Biochemist: The target is the urease accessory protein UreE from Robertmurraya, possibly just one domain of it: MIIEKVIGNLATLKERSPHVERVYLQSDDLVKRIQRVVTDHGHEIGIRLRENKELVDGDVLYMDEKNMIVISVKEDDLLTIMPSSIQQMGEIAHQLGNRHMPAQFEGNEMLVQYDYLVEELLQQLAIPYKREQRKVKQAFRHIGHSHD

The starting design is a 94-residue minibinder: SPFVEMLRELGELDYDSPADQARALEYMYALLRLPVEKRRDVLNSLRRFFARQVAAGRMGEEPTRLFRRALRRLYREVRREERRARRRSGGSSQ

The two are predicted to dock like this:
């Protein structure tokens, strides 16, 4: 089976099949438009997305009256950084940028993958944070070569 | 910890430069000055940092092999010293 497009996402799709088959992905695999994956039922499927679109947690790859196949993103071990002000957010974003830490932002939160030295930095700067297991909406991006 | 700044300084280096490769190795081996119980956590941060540089294409094949070899040696040294510290704390005469 080759999947060339995402049908929809569980967050907005109203239709449901009685059985849900899942493809568990690491968050770093969400950017891969072409990949071979195995479902939680042991079925091998190919993903070959035609559009330049990243996969998202809850993306529906296949649906019929009996079964649907959905993307399920594995949780990351995160530092969820909760700055108390725009100035504090600006400071920590600059500091982590200088350390080449990929980051995501949701509302007033800054998310990075857990790192011992980053945790020590947050403690030194007295910036509120928590460590948690959490699904991210997109892959953490790295500063890459010209084609990234 | 002084190693918090070390990651920033490592981020400024050119990993295709032999001089900067040597400077990075000096920073890596400086972790052996830390208390034994902190060395593994710092070494894990260094491993992840270098993995990010490779993934971002900031490091050619030769420096990649160089730093992987250094990491393997450092993990071996850290493990050896952890075991030695455990034996000393439990090594009272019978």
């Amino acid at each position: 089976m080759i999947i060339e497009k995402v049908i929809g996402n569980l967050a907005t799709l109203k239709e449901r099949s009685p059985h849900v088959e899942r493809v568990y992905l690491q968050s770093d695999d969400l950017v891969k438009r072409i990949q071979r994956v195995v479902t939680d039922h042991g079925h091998e499927i190919g993903i070959r997305l035609r559009e330049n679109k990243e996969l998202v947690d809850g993306d529906v790859l296949y649906m019929d009256e009996k079964n649907m196949i959905v993307i399920s993103v594995k949780e990351d071990d995160l530092l969820t950084i909760m700055p108390s002000s725009i100035q504090q957010m600006g400071e920590i974003a600059h500091q982590l940028g200088n350390r080449h830490m990929p980051a995501q932002f949701e509302g007033n939160e800054m998310l990075v993958q857990y790192d011992y030295l980053v945790e020590e930095l947050l403690q030194q700067l007295a910036i509120p944070y928590k460590r948690e297991q959490r699904k991210v909406k997109q892959a953490f991006r790295h500063i890459g070569h010209s084609h990234d | 910890s002084p190693f918090v700044e070390m990651l920033r300084e490592l981020g400024e280096l050119d990993y295709d430069s032999p001089a900067d490769q040597a400077r990075a190795l000096e920073y890596m081996y400086a972790l052996l000055r830390l208390p034994v119980e902190k060395r593994r956590d710092v070494l894990n941060s260094l491993r992840r940092f270098f993995a990010r540089q490779v993934a971002a294409g900031r490091m050619g094949e030769e420096p990649t092999r160089l730093f992987r070899r250094a990491l393997r040696r450092l993990y071996r040294e850290v493990r050896r010293e952890e075991r030695r510290a455990r034996r000393r704390s439990g090594g009272s005469s019978q």

Where does it sit?

Structural biologist: Its first and third helices meet a target surface that includes helical Arg99, Tyr116, Leu117, Glu120 and Leu121, and loop residues His100, Met101 and Asp115. All structures and binding effects here are computed rather than measured.

Biochemist: The opening round pairs Leu7Glu with Arg52Ser. The binder's Leu7 touches the target's Arg99 and Leu117, while Arg52 meets Met101, Pro102 and His142. Would this hurt its predicted grip?

Structural biologist: Yes, predicted binding weakens, and no reliable pose emerges. Glutamate probably suits a leucine neighbor poorly, and serine lacks arginine's reach.

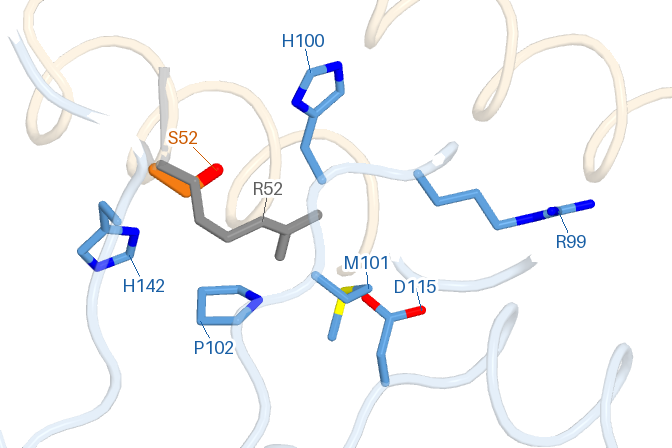
Arg52Ser overlaid on the earlier pose near Met101, Pro102 and His142, with the old side chain gray, the new orange and target residues blue. In every panel, a dashed line is a polar contact in that particular model; the text counts only contacts that most of the models share.

Biochemist: Next come Val42Ile and Ser45Asp. Val42 touches the target's Tyr116; Ser45 hydrogen-bonds to Asp115 and contacts Leu117. Is predicted binding tighter?

Structural biologist: No, it is modelled as looser, with uncertain placement. The new aspartate may repel the target's Asp115.

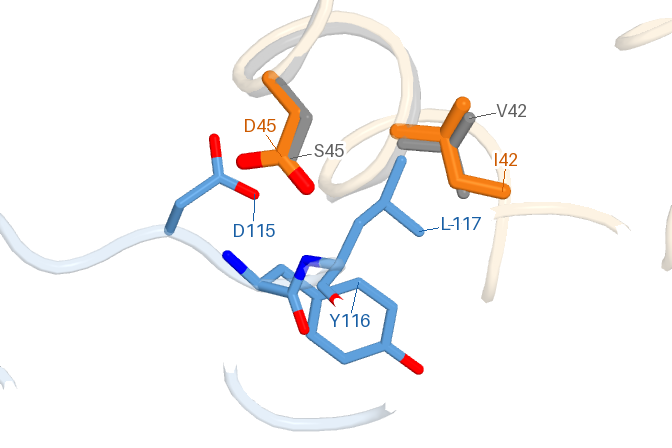
Val42Ile and Ser45Asp overlaid on the earlier pose beside Asp115, Tyr116 and Leu117.

Biochemist: Take Val4Ala with Leu7Arg. Val4 contacts the target's Glu120 and Leu121, with a backbone hydrogen bond to Arg99; Leu7 meets Arg99 and Leu117. Is computed affinity lost?

Structural biologist: Yes, in the prediction, and the pose is unclear. Both mutations give up hydrophobic surface, and arginine could repel the target's Arg99.

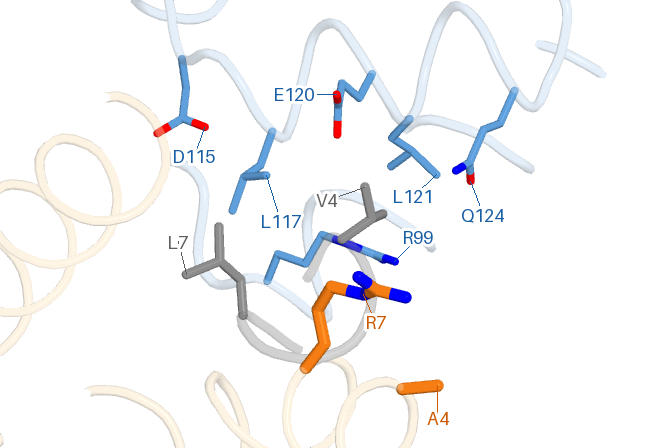
Val4Ala and Leu7Arg overlaid on the earlier pose near Arg99, Leu117 and Leu121.

Biochemist: What would you expect from Arg8Gln with Lys38Phe? Arg8 rests against the target's Arg99, and Lys38 grazes Tyr116.

Structural biologist: I expect weaker binding. Without a dependable pose, I can't say which mutation is responsible.

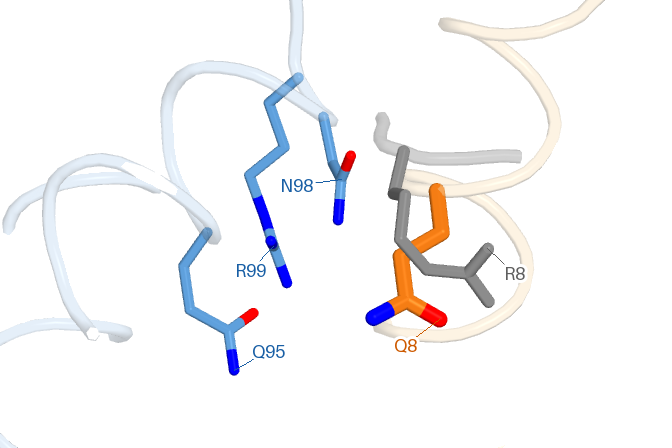
Arg8Gln overlaid on the earlier pose near Gln95, Asn98 and Arg99.

Biochemist: Asp41Lys with Ser45Ala: better, worse or a tie? Asp41 lies against the target's Tyr116, and Ser45 bonds to Asp115.

Structural biologist: Worse, computationally, with no settled pose. Alanine lacks the hydrogen-bonding hydroxyl, though the charge reversal could also matter.

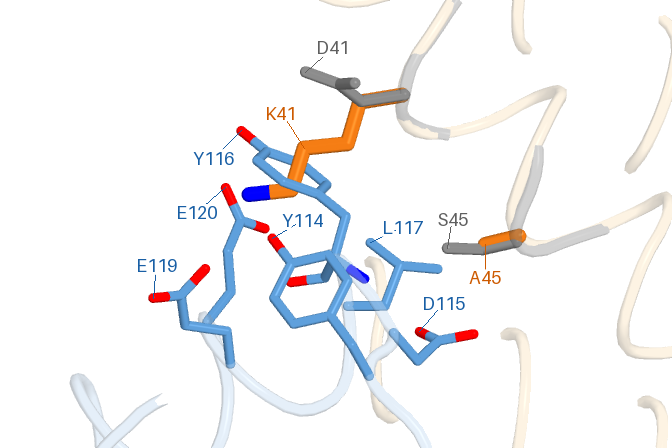
Asp41Lys and Ser45Ala overlaid on the earlier pose beside Asp115 and Tyr116.

Biochemist: Should Phe49Leu and Arg52Met be carried forward? Phe49 brushes the target's Arg99, and Arg52 lies along Met101 and Pro102.

Structural biologist: No, they are predicted to undermine binding, leaving the placement doubtful. Losing the ring or the polar arginine tip might explain it.

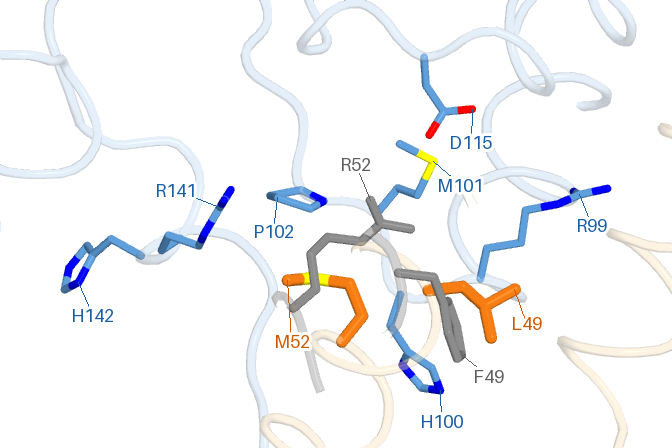
Phe49Leu and Arg52Met near Arg99, Met101 and Pro102.

Biochemist: Would Arg8Ile with Ala56Arg hurt the modelled grip? Arg8 contacts the target's Arg99, while Ala56 skims His142 and His145.

Structural biologist: No, predicted binding holds about steady. Ile8 only grazes Gln95 and Arg99, while Arg56 reaches His100 and Ile143. The binder's Leu7 gains a backbone hydrogen bond, but Ser1 loses its bond to Glu120. Gains and losses may cancel, and we keep the starting design.

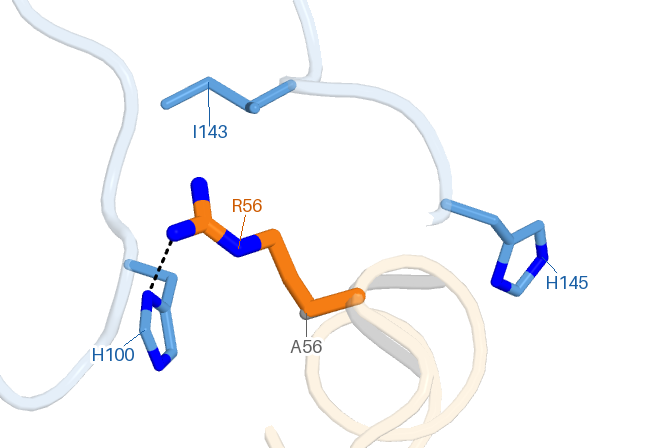
Ala56Arg near His100, Ile143 and His145, with the old binder overlaid on the new pose.

Biochemist: Now Val36Glu and Glu37Arg, in the third helix, where neither old residue steadily touches the target. Is predicted binding tighter?

Structural biologist: Yes, far tighter in the model, making this the best design so far. The new residues make no steady contact either, but the pose shifts. The binder's Val42 and Leu46 now meet Leu117, and Leu7 gains a backbone hydrogen bond to Arg99. Ser1 and Val4 leave Glu120, and Arg8 leaves Arg99. The benefit looks indirect, perhaps through how the helix sits, and neither mutation can take sole credit.

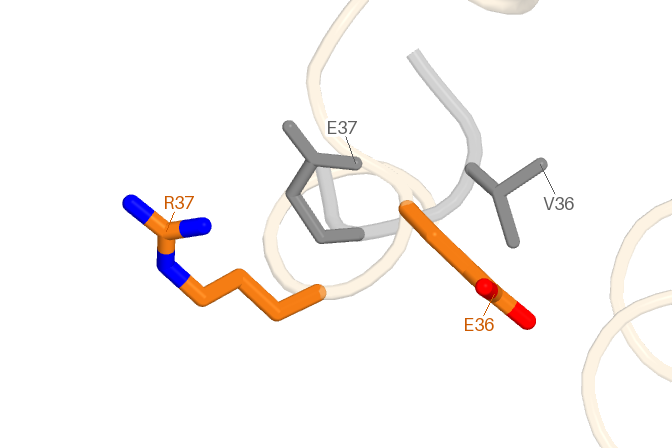
Val36Glu and Glu37Arg, with no target residue close enough to draw.

Biochemist: On that background, is Leu10Phe with Phe49Leu expected to lose affinity? Leu10 brushes the target's Leu117, and Phe49 now rests against Arg99.

Structural biologist: Yes, the computed loss is large and the pose unreliable. Leucine may be a poor substitute for a flat ring against arginine, or Phe10 may crowd its neighbors.

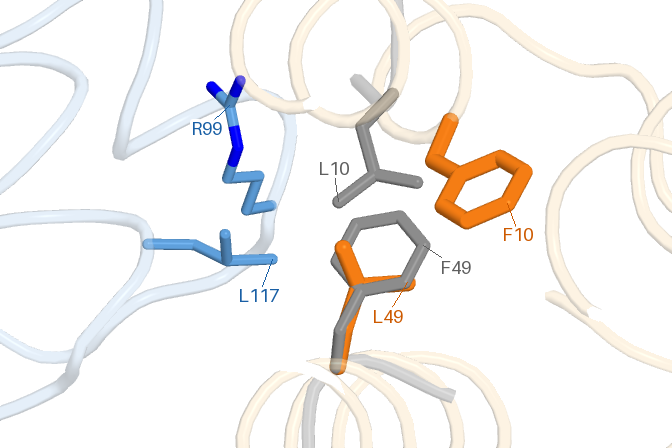
Leu10Phe and Phe49Leu beside Arg99 and Leu117.

Biochemist: What about Asp41Phe with Ser45Arg? Asp41 touches the target's Tyr116. Ser45 now hydrogen-bonds to Asp115 and the backbone of Tyr116 and Leu117.

Structural biologist: I expect much weaker binding, and no convincing pose appears. Serine seems to fit a snug polar spot at the start of a target helix, where arginine is probably too bulky.

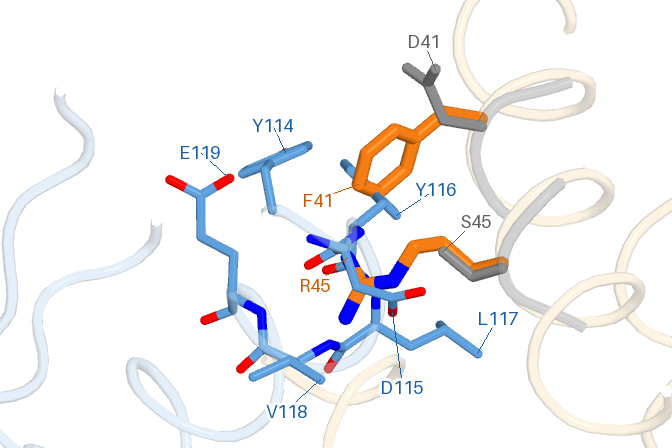
Asp41Phe and Ser45Arg overlaid on the earlier pose near Asp115, Tyr116 and Leu117.

Biochemist: How would you rate Val4Ala with Leu7Tyr? Val4 now grazes the target's Gln124; Leu7 contacts Leu117 and Glu120 and bonds to Arg99 through the backbone.

Structural biologist: Worse, by prediction. Ala4 touches Glu120 and Gln124, while Tyr7 keeps the backbone bond and meets Arg99, Leu117 and Val118. The binder's Ser1 and Arg8 gain hydrogen bonds too, so the contacts don't explain the decline.

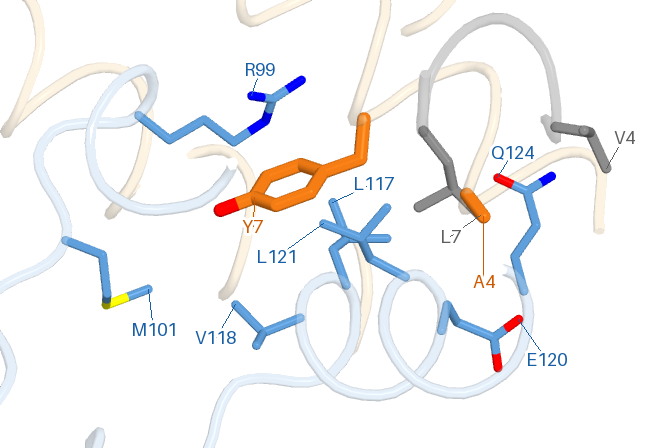
Val4Ala and Leu7Tyr among Arg99, Leu117, Val118, Glu120 and Gln124.

Biochemist: Should Leu34Val and Gln53Met go forward? Leu34, in a loop, has no steady target contact; Gln53 hydrogen-bonds to the backbone of the target's Arg99.

Structural biologist: Yes, they boost predicted binding, giving a new best design so far. Val34 makes no steady contact, and Met53 just brushes Asn98 and His100. Elsewhere, the binder's Arg8 forms a salt bridge with Glu91, and Lys38 settles against Tyr116. These may outweigh the lost hydrogen bond.

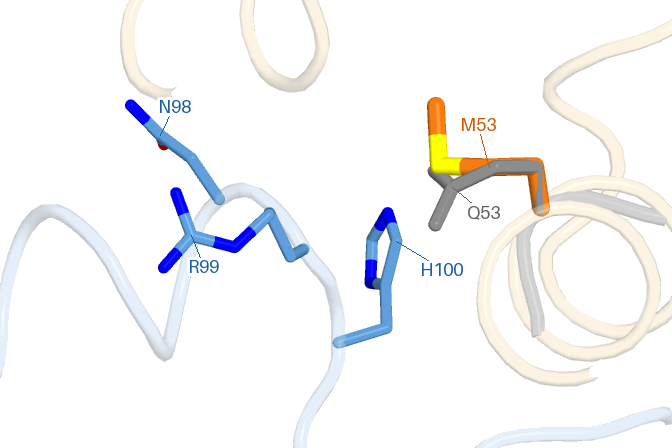
Gln53Met near Asn98, Arg99 and His100.

Biochemist: From there, would Arg52Lys with Met53Tyr hurt? Arg52 now hydrogen-bonds to the target's Arg99 backbone and touches His100 and Met101; Met53 skims Asn98 and His100.

Structural biologist: Yes, modelled binding falls sharply, with no trustworthy pose. Lysine keeps the charge, so arginine's reach and hydrogen-bonding geometry may matter, unless the bulky tyrosine is responsible.

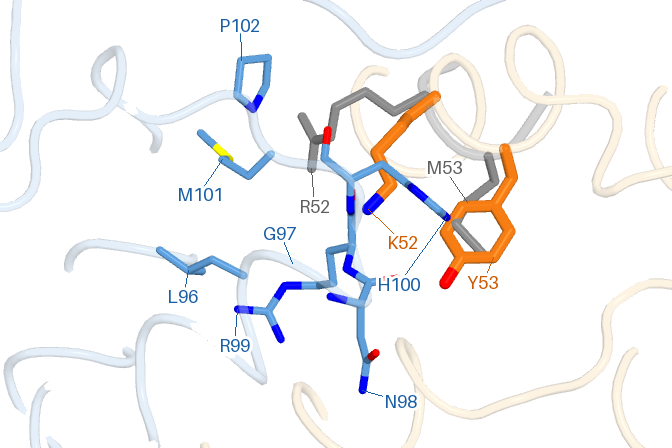
Arg52Lys and Met53Tyr overlaid on the earlier pose near Asn98, Arg99, His100 and Met101.

Biochemist: Is Phe49His with Leu66Phe predicted to bind more tightly? Phe49 lies against the target's Arg99, and Leu66, in the fourth helix, lacks steady target contact.

Structural biologist: No, about as tightly in the prediction, so neither is kept. His49 still meets Arg99, suggesting another flat ring can serve, and Phe66 stays off the interface. Met53 gains contact with Arg99, but the binder's Arg52 comes near that like charge.

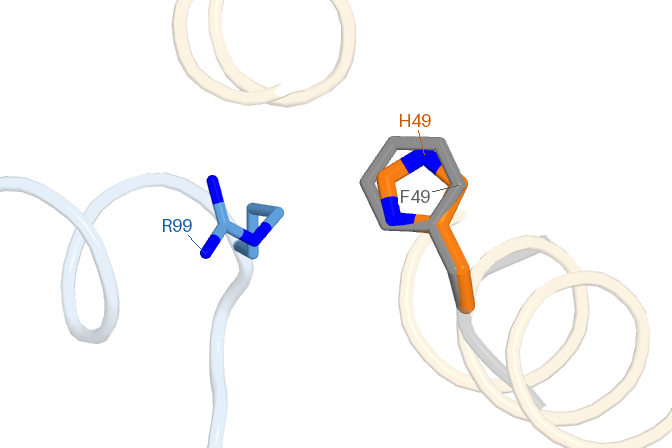
Phe49His beside Arg99.

Biochemist: Do Ser1Gln and Arg58His cost predicted affinity? Both are in loops: Ser1 hydrogen-bonds to the target's Gln124, and Arg58 to His100.

Structural biologist: Yes, a great deal by computation, and the placement becomes uncertain. Changing side-chain lengths could break these bonds at opposite edges of the site.

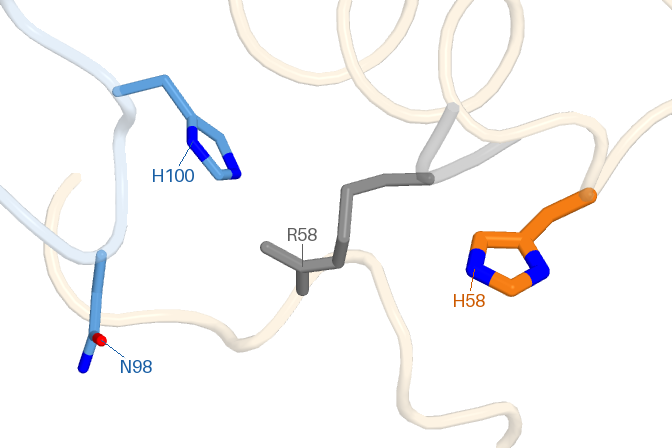
Arg58His overlaid on the earlier pose near Asn98 and His100.

Biochemist: What would Leu7Tyr with Ser45Thr do? Leu7 sits against the target's Leu117 and Leu121, while Ser45 bonds to Asp115 and the Tyr116 and Leu117 backbone.

Structural biologist: They are expected to weaken binding greatly. Thr45 keeps only the hydrogen bond to Tyr116. Tyr7 bonds to Asp115 instead and reaches Val118, but leaves Leu121. The binder's Phe3 loses Leu117 and Glu120, Ser1 loses Gln124, and Asp41 nears the like-charged Asp77. The extra bulk may unseat both helices.

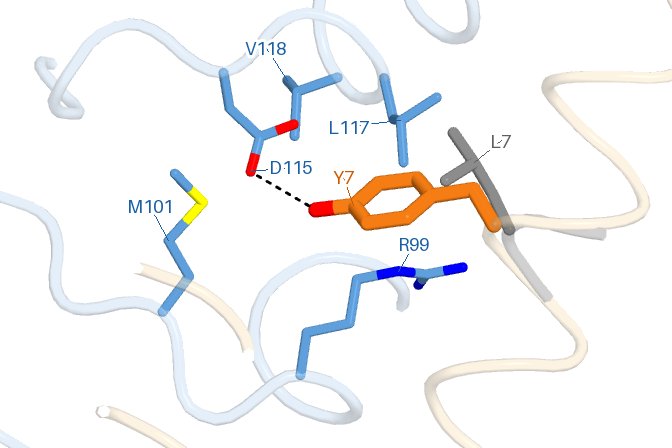
Leu7Tyr near Arg99, Asp115, Leu117 and Val118, with the old binder overlaid on the new pose.

Biochemist: And Lys38Met with Asp41Leu: better, worse or a tie? Both old residues lie against the target's Tyr116.

Structural biologist: Far worse in the prediction, with no clear pose. That tyrosine may sit at an exposed rim, where greasier neighbors offer little.

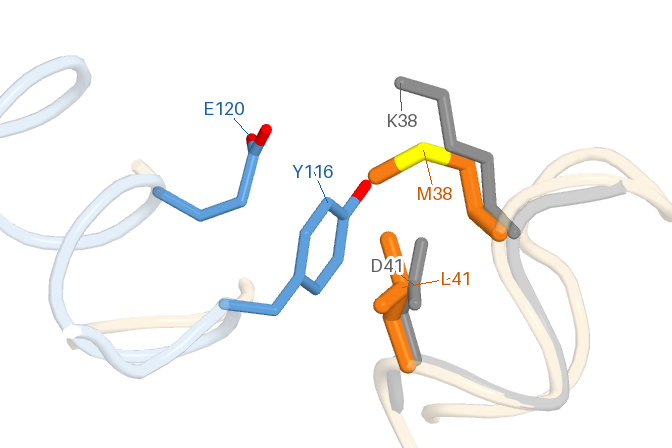
Lys38Met and Asp41Leu overlaid on the earlier pose near Tyr116 and Glu120.

Biochemist: Which design comes out best overall?

Structural biologist: The one carrying Leu34Val, Val36Glu, Glu37Arg and Gln53Met, with a confidently modelled interface and far better predicted binding than the start: SPFVEMLRELGELDYDSPADQARALEYMYALLRVPERKRRDVLNSLRRFFARMVAAGRMGEEPTRLFRRALRRLYREVRREERRARRRSGGSSQ

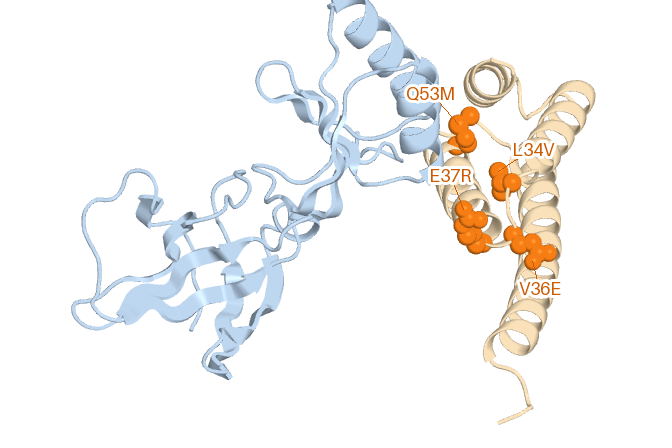
The final complex, with the target pale blue, the binder pale orange and side chains that differ from the start as orange spheres.

Biochemist: So what does this target want from a binder?

Structural biologist: The predictions favor hydrophobic cover for the target's Leu117, Leu121 and Leu125, supplied by the binder's Phe3, Val4, Leu7, Leu31, Val42 and Leu46. They favor a small serine at 45, bonding to Asp115 and the adjoining backbone, and a flat ring at 49 against Arg99. Around these, Arg52 and Arg58 engage the Arg99 to Met101 stretch, Arg8 and Arg48 pair with Glu91 and Asp115, Ser1 bonds to Gln124, and Lys38 and Asp41 flank Tyr116.

They disfavor charge or a bulky ring at 7, leucine at 49, greasy residues at 38 and 41, and the replacements tried for Ser45 and Arg52. Mutations always came in pairs, so each preference is an inference. Both predicted gains came from changing residues at or beyond the edge of the interface while leaving its central side chains intact.